Sequence variants of a nanobody directed at a DUF985 domain-containing protein

The target is a DUF985 domain-containing protein, represented by this sequence: MSSLSAKKVKEILNLEPLQGEGGWFVQTYAATETIAAGQFGDNRYNGPRSTSTAIYYLLEPDTFSEMHCLASDEVFHHYLGGAVEMLQLHPDGRSETILIGPDLAAGQRPQVLVPRGVWQGSRLLQAEGFALLGCTVSPGFEFADYQSAPREELIAKWPNEAESIAKLTRG

The starting binder is a nanobody, numbered sequentially along its chain: QLQLVESGGGLVQAGGSMRLSCAASGFSLSGTAGWHRQAPGKQRELVAMIFNGGTYYDDSVKGRFTISRDNTKNTVYLQMNSLKVEDTAVYYCAANDIFSIYFKKYWGQGTQVTVSS

Structure prediction before any mutation:
């Protein structure tokens, strides 16, 4: 198998930097069918949403996906490269660390769900190389659905994860 | 009572500038906050957002609008430069209660911005 560099993957897939969160991405799919803003009986969306969106997402050792939260469910898929370490912080106070990758015997999983309302951040596990992931969001992603919080507020809510939160926040 | 109050809207000539303010009472704007707008007959759309580690701008306003906040005043601002007739809309401030079991988004009452040619 030929070796692909992160630079080549970015060129082939036309990835762009993801401002704020970090990493590199491109949206490859947005469904043309939509759901109404109030479809689920709450005000989680500011307008209609595509039924699904999908992106490529790439991480390198010097980047990370900053802790953030979405209004919709997100499924991560591992495609290429190294394992990714994800922290999930749940509204009920629970936390967990998940390894996204192809090595099932090592406890990695190539498909990982982040339920809506769950805070998550991630970083490449190894100190070199890259990881290429897919992320599907259903109902589809719009930046109006994206949330962040100061590091100190996240640590106050999940104090047992203070070190992990510090590694996955910019301040 | 928890609320967001927008101010600064009004009538402005195309090419002009305007600054909108959004002050919160009863909760902190230190998390994610944003400005949305709704023109007649159109859906409400995200214009700009400020979050930990960055900002987001809709392509139609990028380079012309700047979102900022002052945590000491618990206020989020939208500086709007080089205004176009197409920017005419009611502008809404929004912020989230990020620690509830489900998202709860708070909205202001809106402030009208009218850009005349």
């Amino acid at each position: 198998m030929s070796s692909l560099s992160a630079k080549k993957v970015k060129e082939i897939l036309n990835l762009e930097p993801l401002q704020g969160e970090g990493g590199w991405f491109v949206q490859t799919y947005a469904a043309t069918e939509t759901i109404a803003a109030g479809q689920f009986g709450d005000n989680r969306y500011n307008g209609p949403r595509s039924t699904s969106t999908a992106i490529y997402y790439l991480l390198e050792p010097d980047t990370f996906s900053e802790m953030h939260c979405l209004a919709s469910d997100e499924v991560f898929h591992h495609y290429l490269g190294g394992a990714v370490e994800m922290l999930q912080l749940h509204p009920d106070g629970r936390s967990e660390t998940i390894l996204i990758g192809p090595d099932l015997a090592a406890g990695q999983r190539p498909q990982v769900l982040v339920p809506r309302g769950v805070w998550q951040g991630s970083r490449l596990l190894q100190a070199e190389g890259f990881a290429l992931l897919g992320c599907t969001v259903s109902p589809g992603f719009e930046f109006a659905d994206y949330q962040s919080a100061p590091r100190e507020e996240l640590i106050a809510k999940w104090p047992n994860e203070a070190e992990s939160i510090a590694k996955l926040t910019r301040g | 009572q928890l609320q967001l109050v927008e101010s600064g809207g009004g009538l402005v000539q195309a090419g002009g500038s305007m600054r909108l303010s959004c002050a919160a009472s009863g909760f902190s704007l230190s998390g994610t906050a944003g400005w949305h707008r709704q023109a007649p007959g159109k859906q409400r759309e995200l214009v700009a957002m400020i979050f930990n580690g960055g900002t987001y701008y809709d392509d139609s306003v990028k380079g012309r609008f700047t979102i900022s906040r002052d945590n000491t005043k618990n206020t989020v601002y939208l500086q709007m430069n080089s205004l176009k007739v197409e920017d005419t809309a009611v502008y809404y401030c929004a912020a989230n209660d990020i620690f509830s079991i489900y998202f709860k988004k708070y909205w202001g009452q809106g402030t009208q911005v009218t850009v005349s040619s």

All structures and effects on binding described here are a computational model's estimates, presumably sensible but never measured.

The first mutant is G31V/G53A/Y56F. In the binder, Gly31 of CDR1 grazes target Ser148, Ala149 and Pro150, Gly53 of CDR2 lies near target Gly20 and Glu66, and Tyr56 rests against target Phe143. The mutant scores below the starting design, which remains the parent sequence. It cannot be placed reliably on the target, so its contacts are unknown. Side chains at the glycine positions might crowd or stiffen the loops, but no mutation can be singled out.

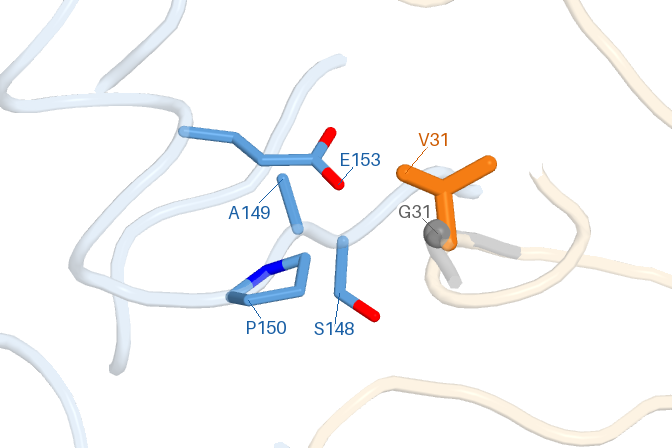
G31V is shown with the old residue in gray, the new side chain in orange, and target Ser148, Ala149, Pro150 and Glu153 in blue. Throughout, dashed lines are the polar contacts of just the one model drawn; the text goes by what most predictions agree on, which may be fewer bonds.

N52Y replaces a CDR2 asparagine that lies against target Ala149 and hydrogen bonds to target Glu66 and the backbone of Ala149 and Gly171, while its own backbone bonds to target Ser148. The result is a poorer predicted binder, with no dependable binding geometry. A small amide can both donate and accept hydrogen bonds in a confined space, and a tyrosine ring probably cannot reproduce that arrangement.

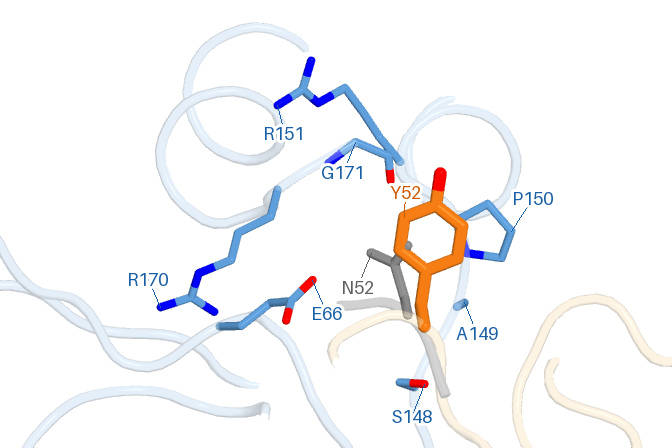
N52Y is shown with target Glu66, Ser148 to Arg151, Arg170 and Gly171.

In CDR3, F103V removes a ring that covers target Cys69, Leu70, Ala71 and Gln147. This mutant is inferior by the score, and its position on the target is uncertain. Valine is still hydrophobic, but it is probably too short to span the same patch.

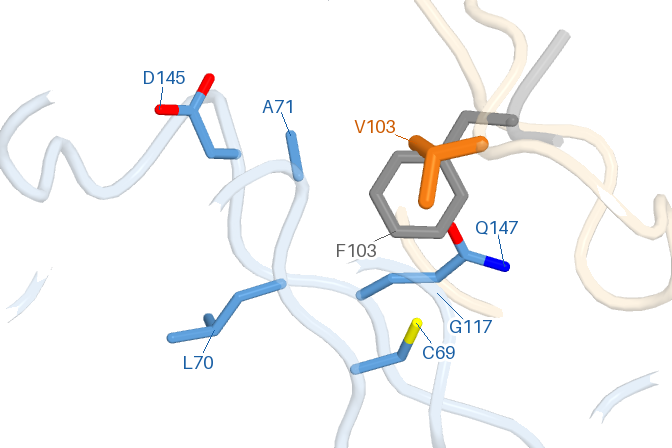
F103V is shown with target residues including Cys69, Leu70, Ala71 and Gln147.

Y56F, now made alone, takes the hydroxyl off the binder ring that meets target Phe143. The mutation is predicted to be tolerated, scoring about level with the parent sequence, and is not carried forward. No trustworthy structure shows the new contacts, but the hydroxyl appears to matter little. This points to one or both glycine mutations as the likelier source of the first mutant's loss.

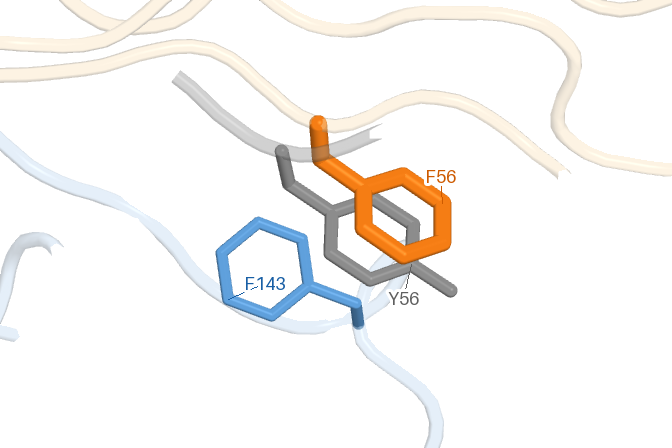
Y56F is shown beside target Phe143.

M49D/F51N/F99W alters both CDR2 and CDR3. Binder Met49 touches target Phe143 and Tyr146, binder Phe51 touches target Gly20 and Tyr146, and binder Phe99 sits against target Glu153, Lys157 and Trp158. The combination is predicted to be damaging and yields no reliable complex. Aspartate and asparagine would be poor partners for an aromatic surface, and tryptophan may be too large at position 99, although these effects cannot be separated.

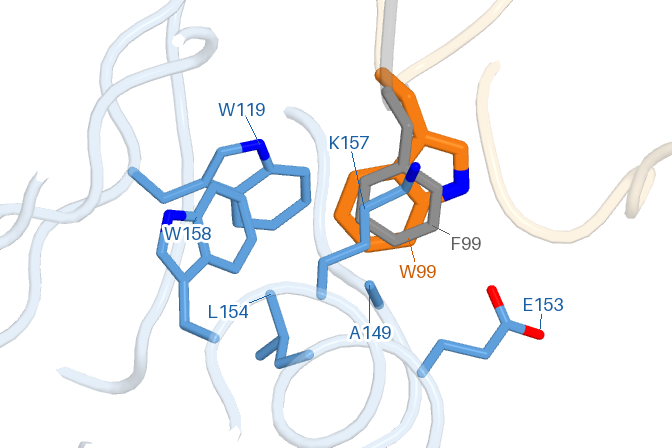
F99W is shown with target residues including Trp119, Glu153, Lys157 and Trp158.

M49H changes only the binder methionine that leans on target Phe143 and Tyr146. This mutant is expected to be a weaker binder than the parent sequence. Its contacts are unresolved, but a rigid, polar imidazole may follow the target's aromatic surface less well than a flexible methionine does.

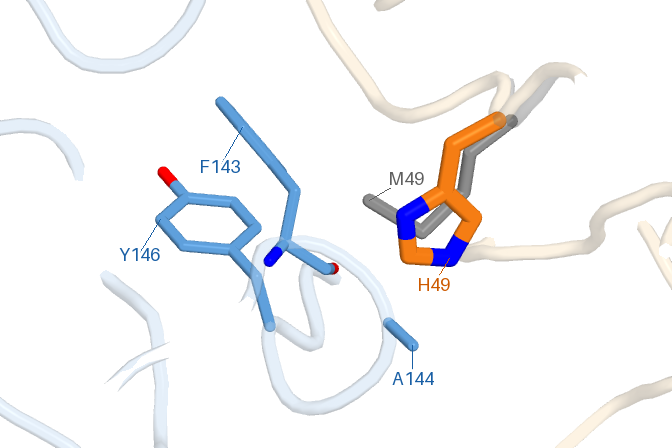
M49H is shown with target Phe143, Ala144 and Tyr146.

T32S removes a methyl group from a CDR1 threonine that touches target Gln147 and hydrogen bonds to the side chain and backbone of target Ser148. The mutant scores above the starting design and becomes the parent sequence. Binder Ser32 keeps those interactions and adds a hydrogen bond to the backbone of target Tyr146, although binder Met49 loses touch with target Phe143. Without the methyl group, the hydroxyl can probably settle more favorably against this target loop.

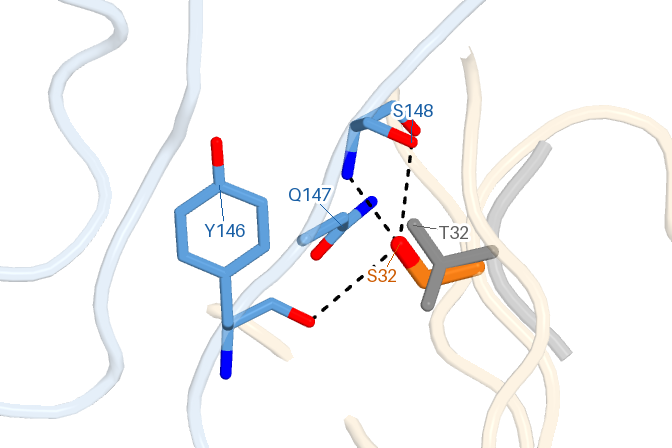
T32S is shown with target Tyr146, Gln147 and Ser148.

S30N/S32D/F99S replaces the new serine, with its bonds to target Tyr146 and Ser148, together with two other binder residues. Ser30 touches target Pro150 and hydrogen bonds to target Glu153, while Phe99 lies along target Glu153 and Lys157. The mutant is a far poorer predicted binder, and no convincing placement emerges. Aspartate cannot donate a hydrogen bond from its side chain as serine does, and serine at position 99 gives up a broad nonpolar surface. Either could contribute, as could the larger residue at position 30.

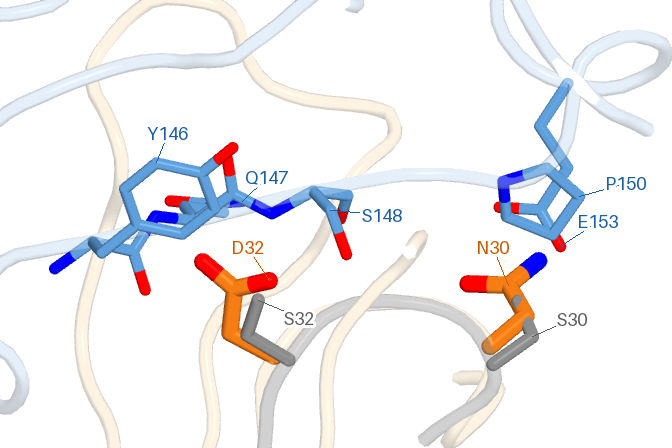
S32D and S30N are laid onto the earlier design's pose, with target Tyr146, Gln147, Ser148, Pro150 and Glu153.

N52Y is next made in the Ser32 background, where binder Asn52 still bonds to target Glu66, Ser148, Ala149 and Gly171. It scores far below the parent sequence, again without a well-defined complex. Serine at position 32 evidently does not compensate for a bulky ring at this polar site.

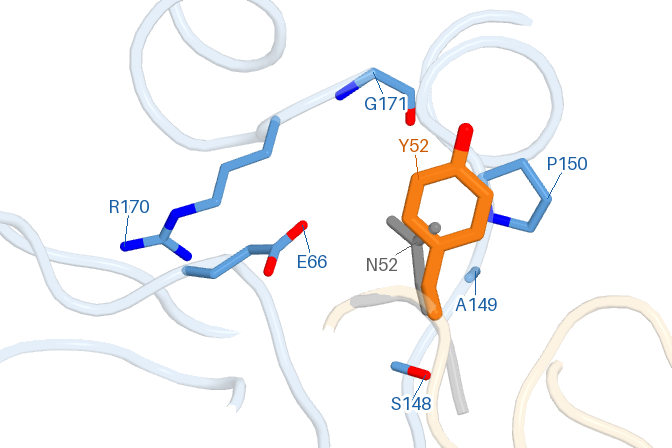
N52Y is shown with target Glu66, Ser148 to Pro150, Arg170 and Gly171.

S32D/F51T/F103Q changes a residue in each CDR. Binder Ser32 bonds to target Tyr146 and Ser148, binder Phe51 meets target Tyr146, and binder Phe103 covers target Cys69 to Ala71 and Gln147. Together the mutations are predicted to be severely damaging, and the new contacts cannot be assigned. Exchanging two aromatic rings for polar groups probably sacrifices nonpolar packing. S32D again accompanies a large loss, but it is never tested alone.

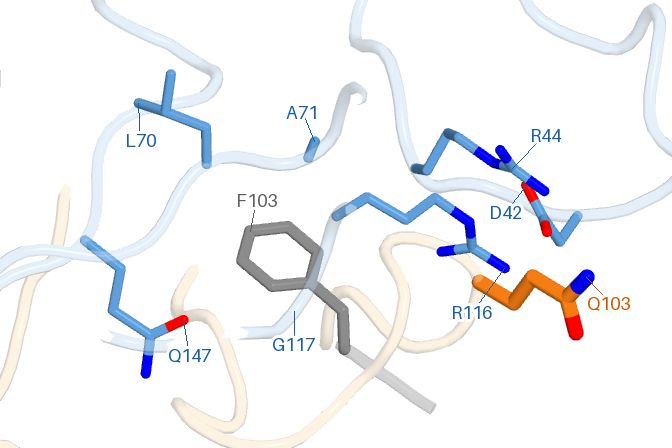
F103Q is laid onto the earlier design's pose, with target residues including Arg44, Leu70, Ala71 and Gln147.

M49K puts a positive charge in place of the binder methionine, which in this parent sequence rests on target Ala144. By the score, the mutant is inferior. Binder Lys49 forms hydrogen bonds to the backbone of target Phe143, Ala144 and Tyr146. However, binder Ser32 loses its bonds to the backbone of target Tyr146 and Ser148, and binder Asn52 no longer packs against target Ala149. The new bonds apparently fail to repay this disturbance and the cost of stripping water from a charged group. As with histidine, a more polar residue does not match methionine here.

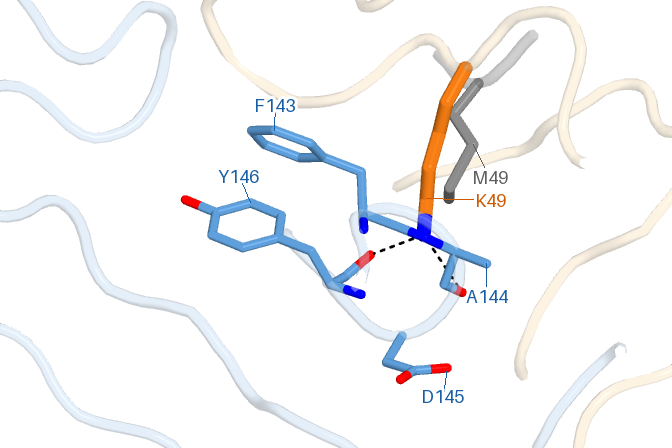
M49K is shown with target Phe143, Ala144, Asp145 and Tyr146.

In S30T/N52G/F99Y, the binder residues replaced are Ser30, beside target Pro150 and Glu153, Asn52, with its network around target Ala149, and Phe99, against target Glu153 and Lys157. A much weaker binder is expected, and its orientation is not established. Glycine removes every side-chain hydrogen bond at position 52, which is a plausible cause, though the added methyl and hydroxyl groups at the other sites may also interfere.

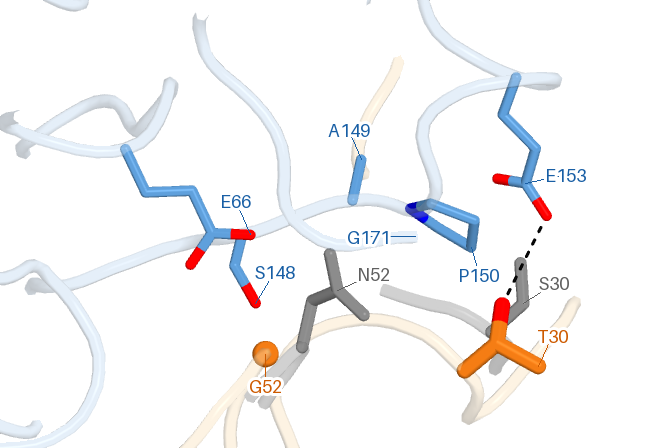
N52G and S30T are shown with target Glu66, Ser148 to Pro150, Glu153 and Gly171.

S32M/I98V/F103L involves the binder serine bonded to target Tyr146 and Ser148, the CDR3 isoleucine touching target Trp119 and Gln147, and the phenylalanine over target Cys69 to Ala71. This mutant is far inferior by the score and has no credible docked structure. Methionine brings bulk and no hydroxyl to position 32, while both CDR3 mutations shrink a nonpolar side chain. Hydrophobic character alone seems insufficient when shape and hydrogen bonding change.

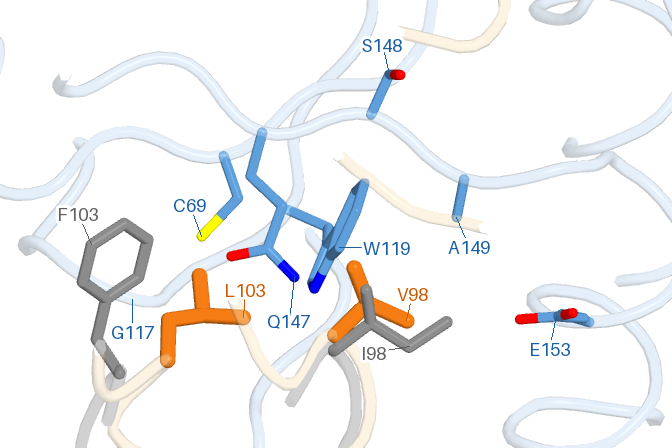
F103L and I98V are laid onto the earlier design's pose, with target residues including Cys69, Gly117, Trp119 and Gln147.

G53K/N96G/D97R replaces binder Gly53, which only brushes target Gly20, and binder Asn96 and Asp97, which respectively lie against and skim target Gln147. The combination is predicted to be advantageous, and all three mutations enter the parent sequence. Binder Lys53 reaches Arg170 and Gly171 at the end of the target chain, Gly96 has no persistent target contact, and Arg97 remains at the margin of target Gln147. In this complex, binder Phe99 also meets target Trp119, Leu154 and Trp158, and binder Phe103 extends to target Arg44 and Gly117. The gain could come from the lysine's reach, from a resettling of CDR3, or from both.

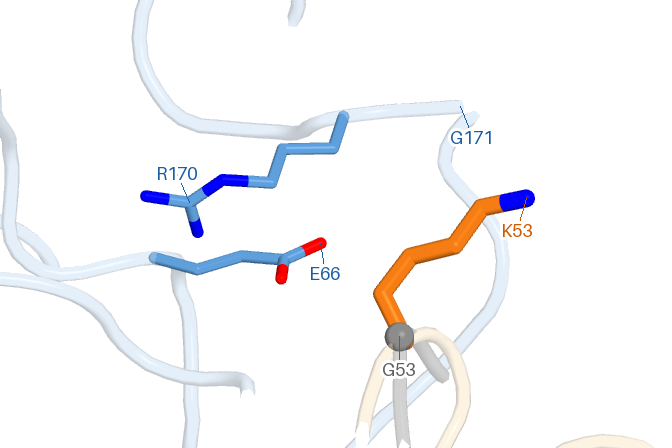
G53K is shown with target Glu66, Arg170 and Gly171.

N52T/Y56M/F103W is made on this background. Binder Asn52 here bonds to target Ser148 and the backbone of Ala149 and Gly171, binder Tyr56 touches target Phe143, and binder Phe103 contacts target Arg44, Cys69 to Ala71, Gly117 and Gln147. The mutant scores below the parent sequence. Thr52 bonds to target Glu66 and Ser148 but lacks the bonds to target Ala149 and Gly171. Met56 still meets target Phe143, and Trp103 fills much the same site as before, trading target Gln147 for Asp145. Elsewhere, binder Ser32 loses its bond to target Tyr146, and binder Lys53 and Ile101 part from target Gly171 and Pro91, respectively. The scattered losses suggest a small shift across the interface that cannot be assigned to one mutation.

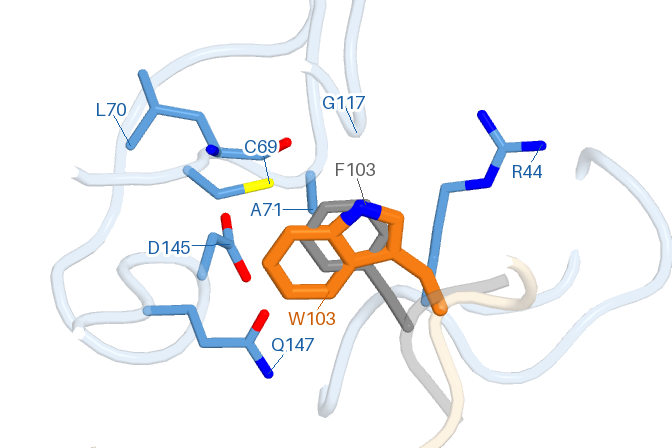
F103W is shown with target Arg44, Cys69 to Ala71, Gly117, Asp145 and Gln147.

S30T/F99M/Y102M changes binder Ser30, bonded to target Glu153, and binder Tyr102, now only in glancing contact with target Asp42 and Arg44. It also replaces binder Phe99, which sits among target Trp119, Glu153, Leu154, Lys157 and Trp158. The outcome is a much poorer predicted binder whose interface cannot be described with confidence. Methionine may not fill the space between the target's helix and tryptophans as a flat ring does, although S30T is also present in an earlier large loss.

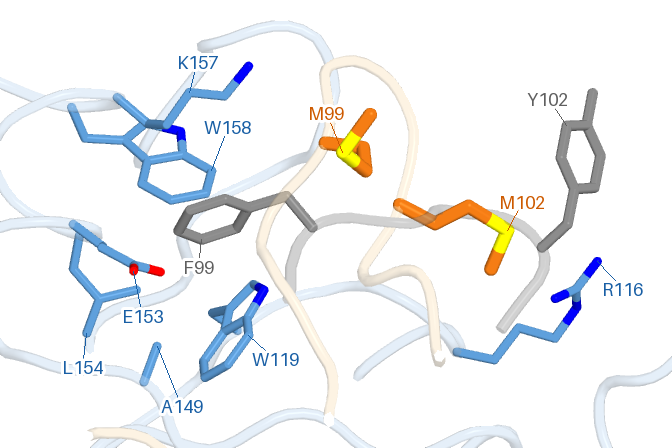
F99M and Y102M are shown with target residues including Arg116, Trp119, Glu153, Leu154, Lys157 and Trp158.

N52R/R97A/F99V removes the same ring from target Trp119 and Trp158, along with the binder asparagine bonded to the target backbone and the binder arginine that skims target Gln147. These mutations are predicted to be highly damaging, leaving the binding mode undetermined. Arginine is probably too long for the site at position 52 and may be repelled by target Arg151 and Arg170, while valine would leave much of the site at position 99 empty.

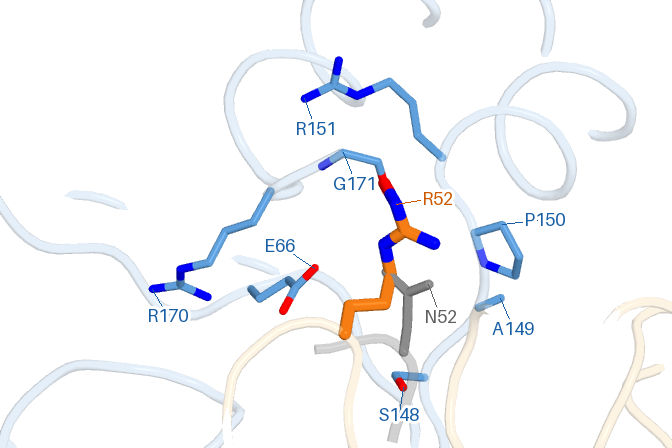
N52R is shown with target Glu66, Ser148 to Arg151, Arg170 and Gly171.

Y102D places an acidic residue in CDR3, where the tyrosine makes only faint contact with target Asp42 and Arg44. The mutant is superior by the score and is retained. Binder Asp102 itself scarcely reaches target Arg44, so direct contacts do not explain the gain. Longer-range attraction to that arginine, or better hydration at the edge of the interface, is possible.

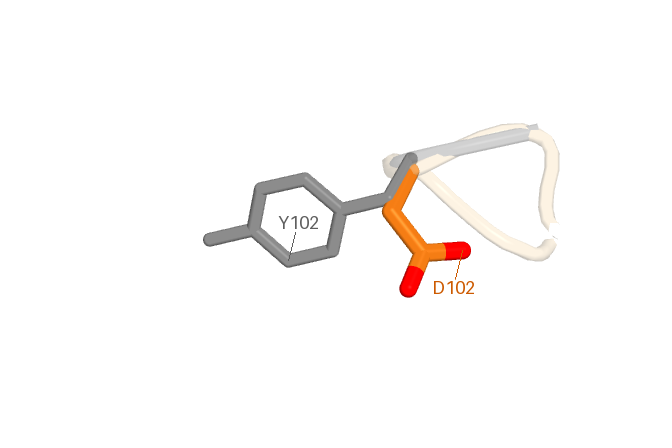
Y102D is shown with no target residue close enough to be drawn.

The best design overall carries T32S/G53K/N96G/D97R/Y102D. It scores far above the starting design, and its interface is predicted with confidence. Its sequence is: QLQLVESGGGLVQAGGSMRLSCAASGFSLSGSAGWHRQAPGKQRELVAMIFNKGTYYDDSVKGRFTISRDNTKNTVYLQMNSLKVEDTAVYYCAAGRIFSIDFKKYWGQGTQVTVSS

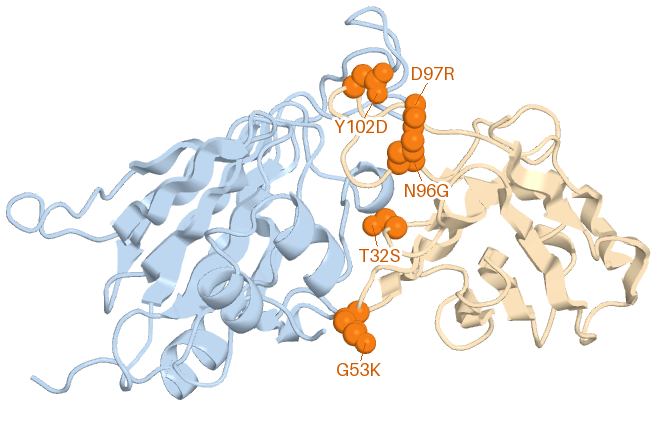
The whole final complex is shown with the target in pale blue, the binder in pale orange and the side chains that differ from the start as orange spheres.

Taken together, the predictions favor small polar side chains along the target loop from Tyr146 to Pro150. The clearest cases are binder Ser32, which scores above threonine, and Asn52, which scores above tyrosine, and both hydrogen bond to the target backbone. Binder Ser30 adds a bond to target Glu153. Around this polar center they favor well-fitted nonpolar groups: binder Met49, Phe51 and an aromatic residue at position 56 against target Phe143 to Tyr146, binder Ile98 and Phe99 by target Trp119 and the neighboring helix, and binder Phe103 over target Cys69 to Ala71. Single mutants support the choices at positions 49 and 103, whereas the evidence for positions 30, 51, 98 and 99 comes from combinations. Binder His36 and Trp107 on target Asn46, and binder Leu46 and Lys105 on target Ala144, also belong to the modelled interface but are not varied.

The predictions leave more freedom at the periphery, where they favor Asp102 in the binder and the set of Lys53, Gly96 and Arg97. They disfavor designs that put bulk or charge at positions 32 and 52, polar residues at position 49, or substitutes for the phenylalanines at positions 51, 99 and 103. They also suggest avoiding new hydrogen bonds that come at the expense of those already made to the target's central loop.